Engineer: The target is the bacterial mRNA interferase MazF.

Target sequence: MKRGDVVLVSGKGDYGKSRPAVVVQADYFAEYLGSLTVVPFTSDVASEISIRVTIEANAANGLREKSQLMTDKIQTYPRAKVFGPIGTLEADQMVQLDRALIVFLQLAATLFASSPTVPLSSQGTDP

Starting nanobody, numbered sequentially: QVQLQESGGGLVQPGGSLRLSCAASGFTLSFYDMSWVRQAPGEGREWVSTINGYYGVTYYADSVEGRFTIARDNVKNTLYLLMDSLKSDDTAVYYCARHDDFYSNSPDIYWGQGTQVTVSS

Predicted complex (target, then binder):
């Protein structure tokens, strides 16, 4: 399974009910981890939450109906509870999801907030 | 209307085999997640196996993996549970269960009446 694959996951206590989700874990970690991190879909596409991404169903992604990625419900499953793949998201849809993840997890602010600075006045005007 | 009719239960010795059937009517079986769930005397219901309706992916509880096989015949609209290497701990009433559409968050489950499996030496 690779990043961008549409998969089925089964939660604890659901009597084996499955739901579709997208793999968002970097492919590199598949060899080292016994788990996969995914963003689940919902058929409730009426949500106006800005970090949720609406995806039209097609043969390539394997979805049966228009669905919404719930970026705010990012979750990790044991590899044994992740099945498929049933399809793959398009590259532009993965970019849209990536931007939603950056916003939801505040990654842009965190990555740039601690950039090192060297005061110019302490270094002088030479060399 | 949705109906599920289980059959194929019975008395079997340890190490034996059985095939359970669940005849479905009122819906197309392959459009829904279908599960086998069992209940031993005095206990809660325990999930056994699921076949995903959308893609046909199968998965199993740890206690039965490698011994049980879930299958379906979409022409006959019938779900099966093939049980091998049966143990006394497998003694239970086995229910066929239909989940909602797998996109739904609804907890609605349609249950059959159950079929008794007894593993006794």
């Amino acid at each position: 399974m690779k990043r961008g694959d549409v998969v089925l996951v089964s939660g604890k206590g659901d009597y084996g009910k499955s739901r579709p989700a997208v793999v968002v874990q970097a492919d590199y970690f598949a060899e080292y981890l016994g788990s996969l991190t995914v963003v689940p879909f919902t058929s409730d596409v009426a949500s106006e939450i800005s970090i949720r991404v609406t995806i039209e169903a097609n043969a390539a992604n394997g979805l049966r109906e228009k669905s919404q990625l719930m970026t705010d419900k990012i979750q990790t499953y044991p590899r044994a509870k992740v099945f498929g793949p049933i399809g793959t998201l398009e590259a532009d849809q993965m970019v849209q999801l990536d931007r939603a993840l950056i916003v939801f997890l505040q990654l842009a602010a965190t990555l740039f907030a601690s950039s090192p600075t060297v005061p110019l006045s302490s270094q002088g005007t030479d060399p | 209307q949705v109906q599920l009719q289980e059959s194929g239960g019975g008395l079997v010795q340890p190490g034996g085999s059985l095939r359970l059937s669940c005849a479905a009517s009122g819906f197309t079986l392959s459009f829904y997640d279908m599960s086998w769930v069992r209940q031993a005397p005095g206990e809660g219901r325990e999930w056994v196996s699921t076949i995903n309706g959308y893609y046909g992916v199968t998965y199993y509880a740890d206690s039965v993996e490698g011994r049980f096989t879930i299958a379906r015949d979409n022409v006959k609209n019938t779900l099966y549970l093939l049980m091998d290497s049966l143990k006394s701990d497998d003694t239970a009433v086995y229910y066929c269960a239909r989940h909602d559409d797998f996109y739904s968050n609804s907890p609605d489950i349609y249950w059959g009446q159950g079929t008794q499996v007894t593993v006794s030496s």

Analyst: All structures and binding outcomes here are computed predictions, not measurements.

Engineer: Does the binder edit pair H99F/S104R disrupt association with the target?

Analyst: Yes, predicted association is disrupted. In the starting binder, CDR3's His99 hydrogen-bonds to the backbone of target Tyr15 and rests against target Tyr15 and Lys17. Phenylalanine cannot make that side-chain bond, which may matter. Binder Ser104, whose backbone bonds to target Lys17, changes too, so either edit could be responsible.

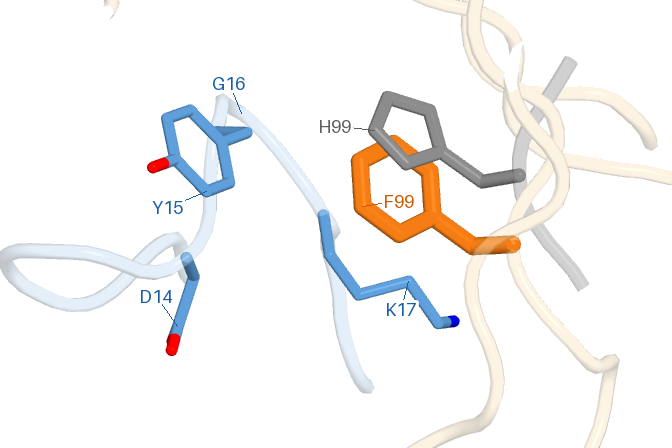
H99F beside target Tyr15 and Lys17, with the old side chain gray, the new one orange and target residues blue. Only one of the repeated predictions is pictured each time, with dashes for its possible hydrogen bonds; only those that persist from model to model count as bonds in the text.

Engineer: With H99W/Y103I, does the binder become less sticky?

Analyst: Yes, it is modelled as less sticky. Binder Tyr103 touches target Pro20, Ser43, Leu63, Arg64 and Glu65, and hydrogen-bonds to the backbone of that arginine. Isoleucine lacks both its ring and its hydroxyl, while tryptophan may crowd binder position 99.

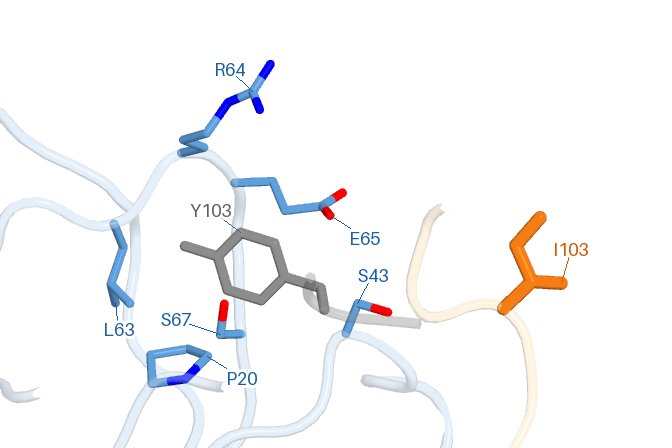
Y103I overlaid on the earlier pose, near target Pro20, Ser43 and Arg64.

Engineer: Does V57W/Y103L do anything to binding at all?

Analyst: Yes, it greatly weakens predicted binding. Binder Val57, in CDR2, sits against the hydrophobic target residues Leu8 and Phe83. Tryptophan may be too bulky there, and leucine cannot reproduce binder Tyr103's side-chain hydrogen bonding.

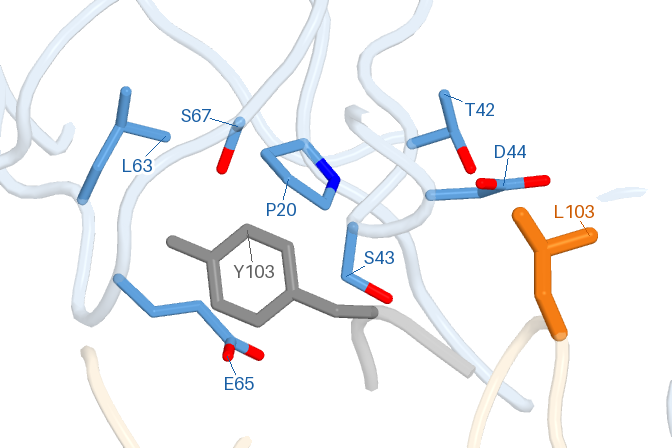
Y103L overlaid on the earlier pose, near target Pro20, Ser43 and Glu65.

Engineer: Does Y54E/H99R disrupt association?

Analyst: Yes, severely, in the prediction. Binder Tyr54 lies against target Arg64, which glutamate could in principle attract. However, arginine at binder position 99 puts a long, positive side chain where histidine meets target Lys17, so crowding or repulsion is plausible.

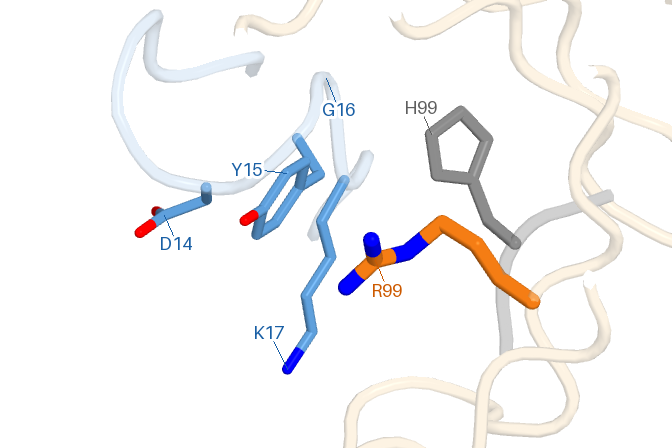
H99R beside target Asp14, Tyr15 and Lys17.

Engineer: Is the D33S/V57D variant less sticky?

Analyst: Yes, it is expected to be less sticky. Binder Asp33, in CDR1, hydrogen-bonds to both the backbone and side chain of target Ser18, and a shorter serine may not reach. V57D also brings a charge to the target's Leu8 and Phe83 patch, where shedding water would probably be costly.

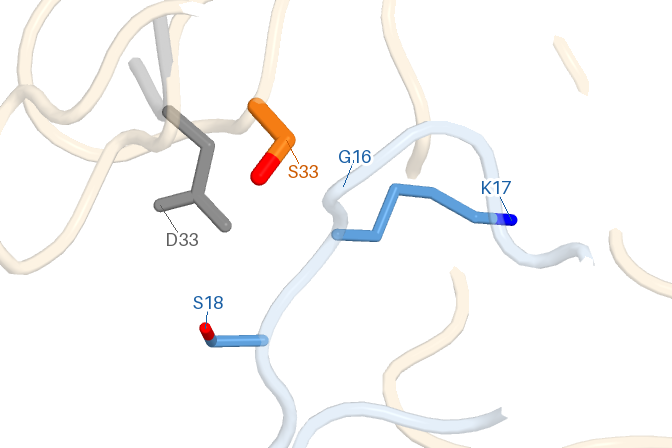
D33S beside target Gly16, Lys17 and Ser18.

Engineer: Does Y54G/F102Y affect binding?

Analyst: Yes, computed binding weakens. Glycine removes the binder ring that leans on target Arg64. Binder Phe102 nestles among target Leu8, Ser18, Arg19, Pro20 and Arg64, and tyrosine adds a hydroxyl that needs room and a partner. This round cannot separate the two effects.

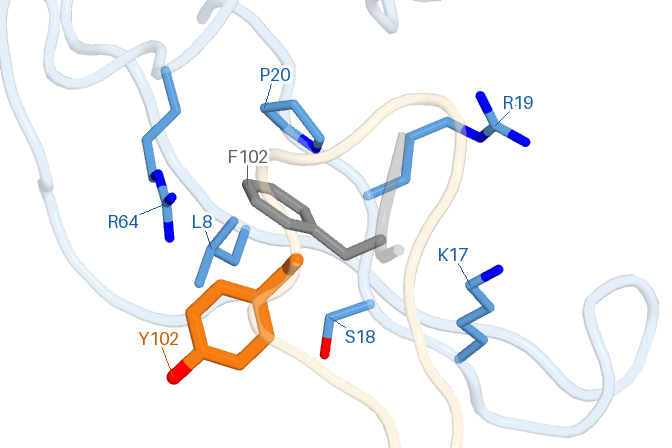
F102Y among target Leu8, Arg19, Pro20 and Arg64.

Engineer: Does Y55F/V57A disrupt the association?

Analyst: Yes, modelled association is badly disrupted. Binder Tyr55 touches target Ile86 and loses only its hydroxyl, while alanine trims the binder's cover over target Leu8 and Phe83. Poorer hydrophobic packing is plausible, though the contacts hardly explain so large a drop.

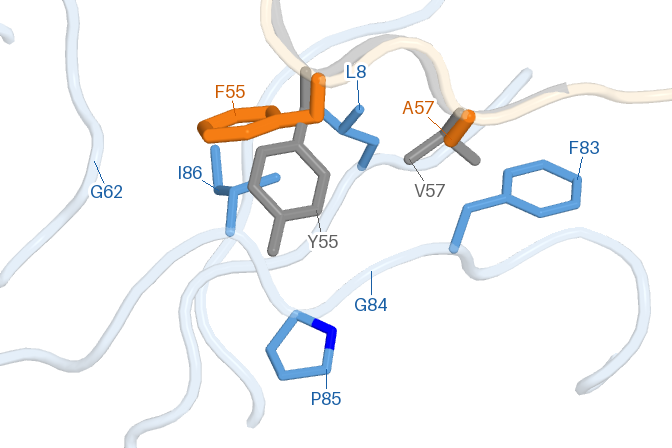
Y55F/V57A overlaid on the earlier pose, near target Leu8, Phe83 and Ile86.

Engineer: With S35R/I109Y, does the binder lose stickiness?

Analyst: Yes, it is predicted to be far less sticky. Binder Ser35 hydrogen-bonds to the backbone of target Tyr15, a residue also surrounded by binder Ile109, Val37, Arg45 and Trp47. Both replacements are larger and may overfill that pocket. No variant so far has a reliable pose, so their new contacts are unknown, and the start remains the running best.

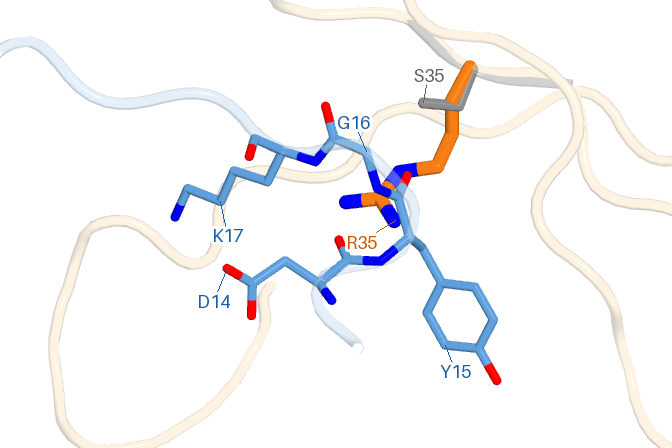
S35R overlaid on the earlier pose, near target Tyr15 and Gly16.

Engineer: Does F102Y/N105D do anything to binding?

Analyst: Yes, it strengthens predicted binding and becomes the running best. Binder Tyr102 keeps phenylalanine's contact with target Arg19 and Pro20, but now lies along target Phe41, Thr42 and Ser43. It hydrogen-bonds to target Ser67 and, through its own backbone, to target Arg19. Binder Asn105's bond to that arginine goes, and Asp105 finds no lasting partner. The new hydroxyl seems useful here, but F102Y also appears in a weaker variant with Y54G, so the credit belongs to the pair.

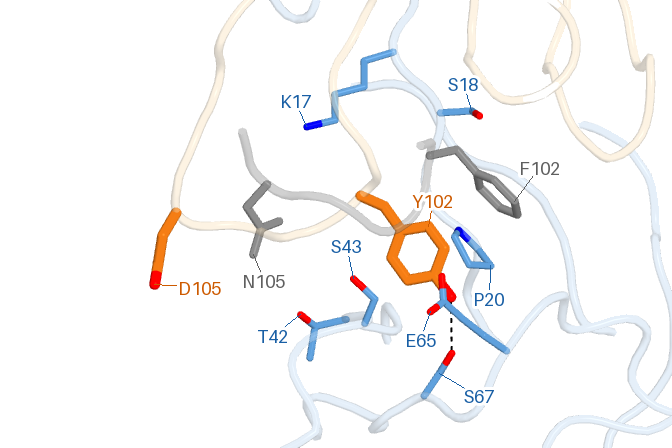
F102Y/N105D near target Pro20, Thr42, Ser43 and Ser67.

Engineer: Does adding Y54Q/D101G disrupt association?

Analyst: No, predicted association is promoted, and both edits carry forward. Binder Asp101 forms a salt bridge with target Arg64 and a backbone bond to target Lys17, but sits near the target's negative Glu65. Glycine only grazes target Lys17, and binder Gln54 only brushes target Arg64. Relief of repulsion or a more flexible loop may outweigh the losses. Elsewhere, binder Trp47 gains contact with target Gly11 and Lys12, and binder Tyr55 trades target Gly62 for Phe83.

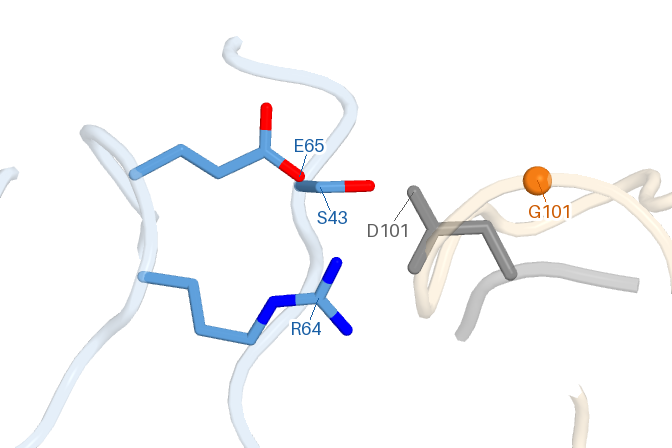
D101G near target Ser43, Arg64 and Glu65.

Engineer: Does Y103G/S104A make the binder less sticky?

Analyst: Yes, it is computed to be less sticky, so neither edit stays. In the running best, binder Tyr103 lies across target Arg19, Pro20 and Phe41 through Ser43, and bonds to target Ser67. Glycine offers only backbone bonds, to target Lys17 and Ser43. Binder position 104 shifts its backbone bonds from target Arg19 and Ser43 to Thr42 and Asp44. These probably cannot replace the ring's packing.

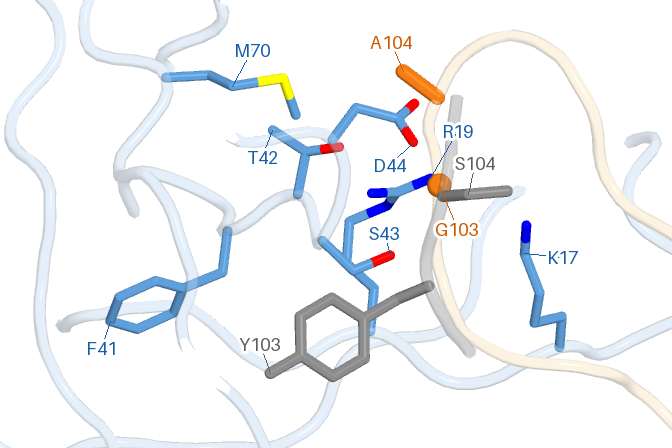
Y103G/S104A near target Arg19, Thr42, Ser43 and Asp44.

Engineer: Does F31E/Y55L change binding at all?

Analyst: Yes, modelled binding strengthens, giving a new running best. Binder Phe31 has no stable contact by this stage, whereas Glu31 bonds through its backbone to target Arg64. Binder Leu55 covers target Leu8, Phe83 and Ile86 just as tyrosine does, suggesting a ring is unnecessary. Binder Gln54 now touches target Ile86 and bonds to the backbone of target Gly62, while binder Trp47 leaves target Gly11 and Lys12. The gain may come from the loops settling differently.

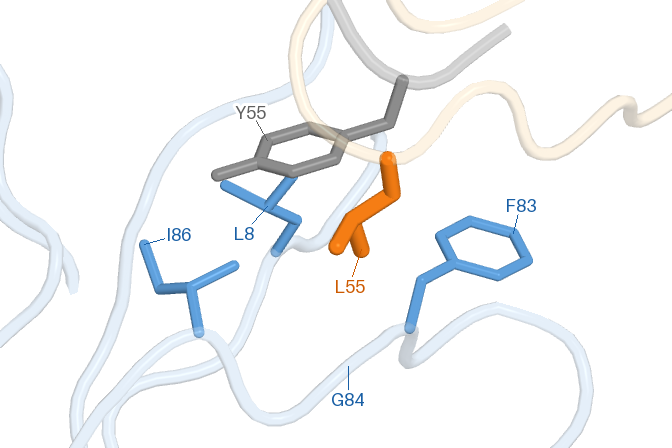
Y55L against target Leu8, Phe83 and Ile86.

Engineer: Does Y102M/D105R disrupt association?

Analyst: Yes, predicted association falls sharply, and the pair is dropped. By now binder Tyr102 rests on target Glu65 with a backbone bond to target Lys17; methionine instead meets target Pro20 and Arg64. Binder Asp105 makes a backbone bond to target Asp44 despite their like charges, yet the oppositely charged arginine scarcely reaches it. Binder Asp100 also loses its salt bridge with target Lys17, so a rearranged CDR3 may be the cost.

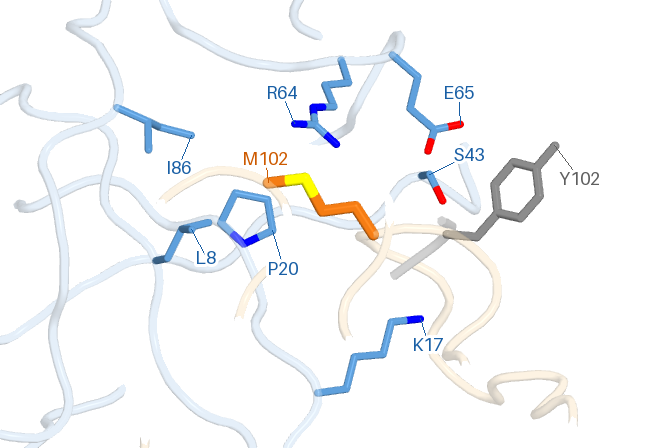
Y102M near target Lys17, Pro20, Arg64 and Glu65.

Engineer: Is the binder less sticky with D33Y/I109L?

Analyst: Yes, far less sticky by prediction, so the running best stands. Tyrosine probably cannot fit where binder Asp33 bonds to target Ser18, and leucine changes the branching of binder Ile109 against target Tyr15. Without a dependable pose, the cause remains uncertain.

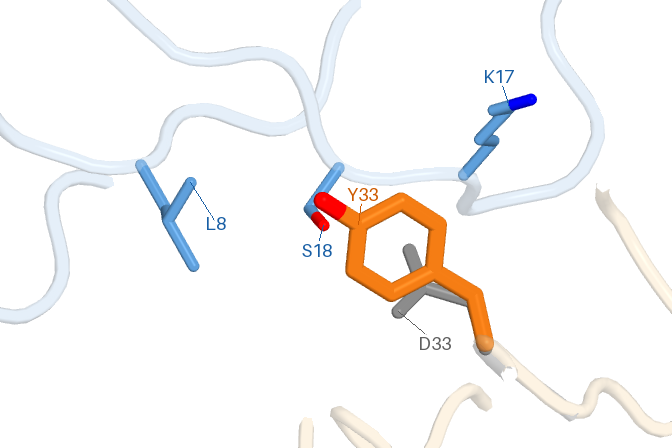
D33Y overlaid on the earlier pose, near target Leu8, Lys17 and Ser18.

Engineer: Does D33E/Y103H have any effect on binding?

Analyst: Yes, expected binding is much weaker, and neither edit is kept. The new contacts cannot be placed reliably. Glutamate preserves binder Asp33's charge, but its extra length may spoil the bonds to target Ser18. Histidine is smaller and more polar than binder Tyr103 and may cover target Arg19, Pro20 and Thr42 less well.

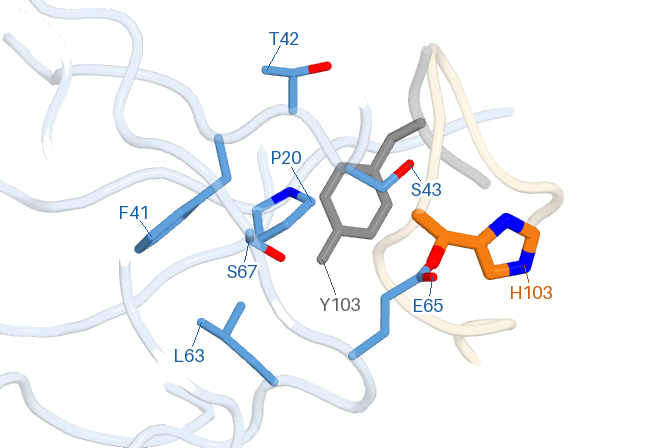
Y103H near target Pro20, Thr42 and Ser43.

Engineer: Does V57P/P107A disrupt association?

Analyst: Yes, computed association is heavily disrupted, leaving the running best unchanged. Binder position 57 still touches target Phe83, and binder position 107 still just skims target Lys17, so these contacts explain little. Elsewhere, binder Glu31 loses target Arg64 and binder Gln54 loses target Gly62 and Ile86, although binder Asp105 gains a salt bridge with target Arg19. Adding one proline and removing another may reshape the loops.

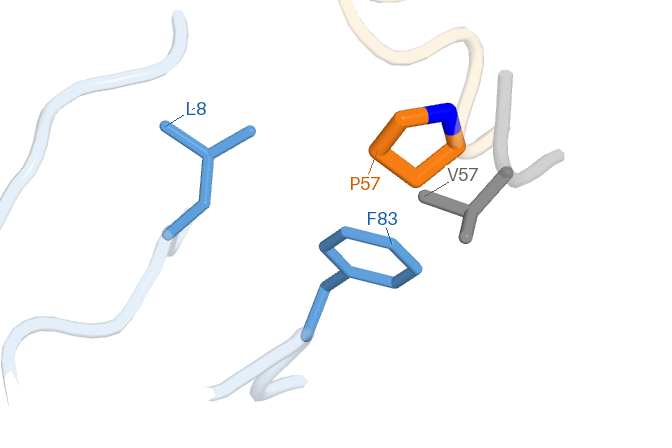
V57P beside target Leu8 and Phe83.

Engineer: Which design is best overall?

Analyst: The one carrying F31E/Y54Q/Y55L/D101G/F102Y/N105D. Its predicted binding is far better than the start's, with moderate confidence in the interface.

Its sequence: QVQLQESGGGLVQPGGSLRLSCAASGFTLSEYDMSWVRQAPGEGREWVSTINGQLGVTYYADSVEGRFTIARDNVKNTLYLLMDSLKSDDTAVYYCARHDGYYSDSPDIYWGQGTQVTVSS

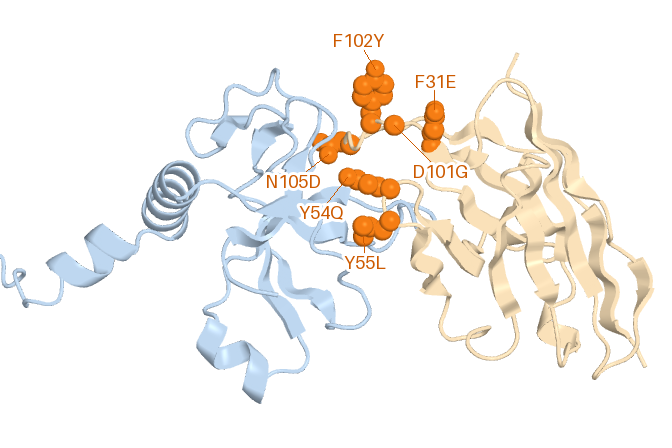
The final complex, with the target pale blue, the binder pale orange and side chains that differ from the start as orange spheres.

Engineer: What does this target want from a binder?

Analyst: The predictions favor a snug grip on the target loop from Tyr15 to Ser18. Binder Val37, Arg45, Trp47, Ile109 and Trp111 enclose target Tyr15, while binder Asp33, Ser35, Thr50, Asn52, Tyr59 and His99 supply hydrogen bonds along the loop, and binder Asp100 pairs with target Lys17.

They also favor medium-sized hydrophobic side chains, binder Leu55 and Val57, on the target's Leu8, Phe83 and Ile86 patch, with polar Gln54 at the binder's adjoining position. In CDR3 they favor Gly101 followed by Tyr102 and Tyr103, with backbone bonds to target Lys17, Arg19 and Thr42 through Asp44.

They disfavor variants that enlarge binder Ser35 or His99, replace binder Asp33, Val57 or Tyr103, or add and remove loop prolines. Because every edit comes paired with another, each single-position preference remains an inference.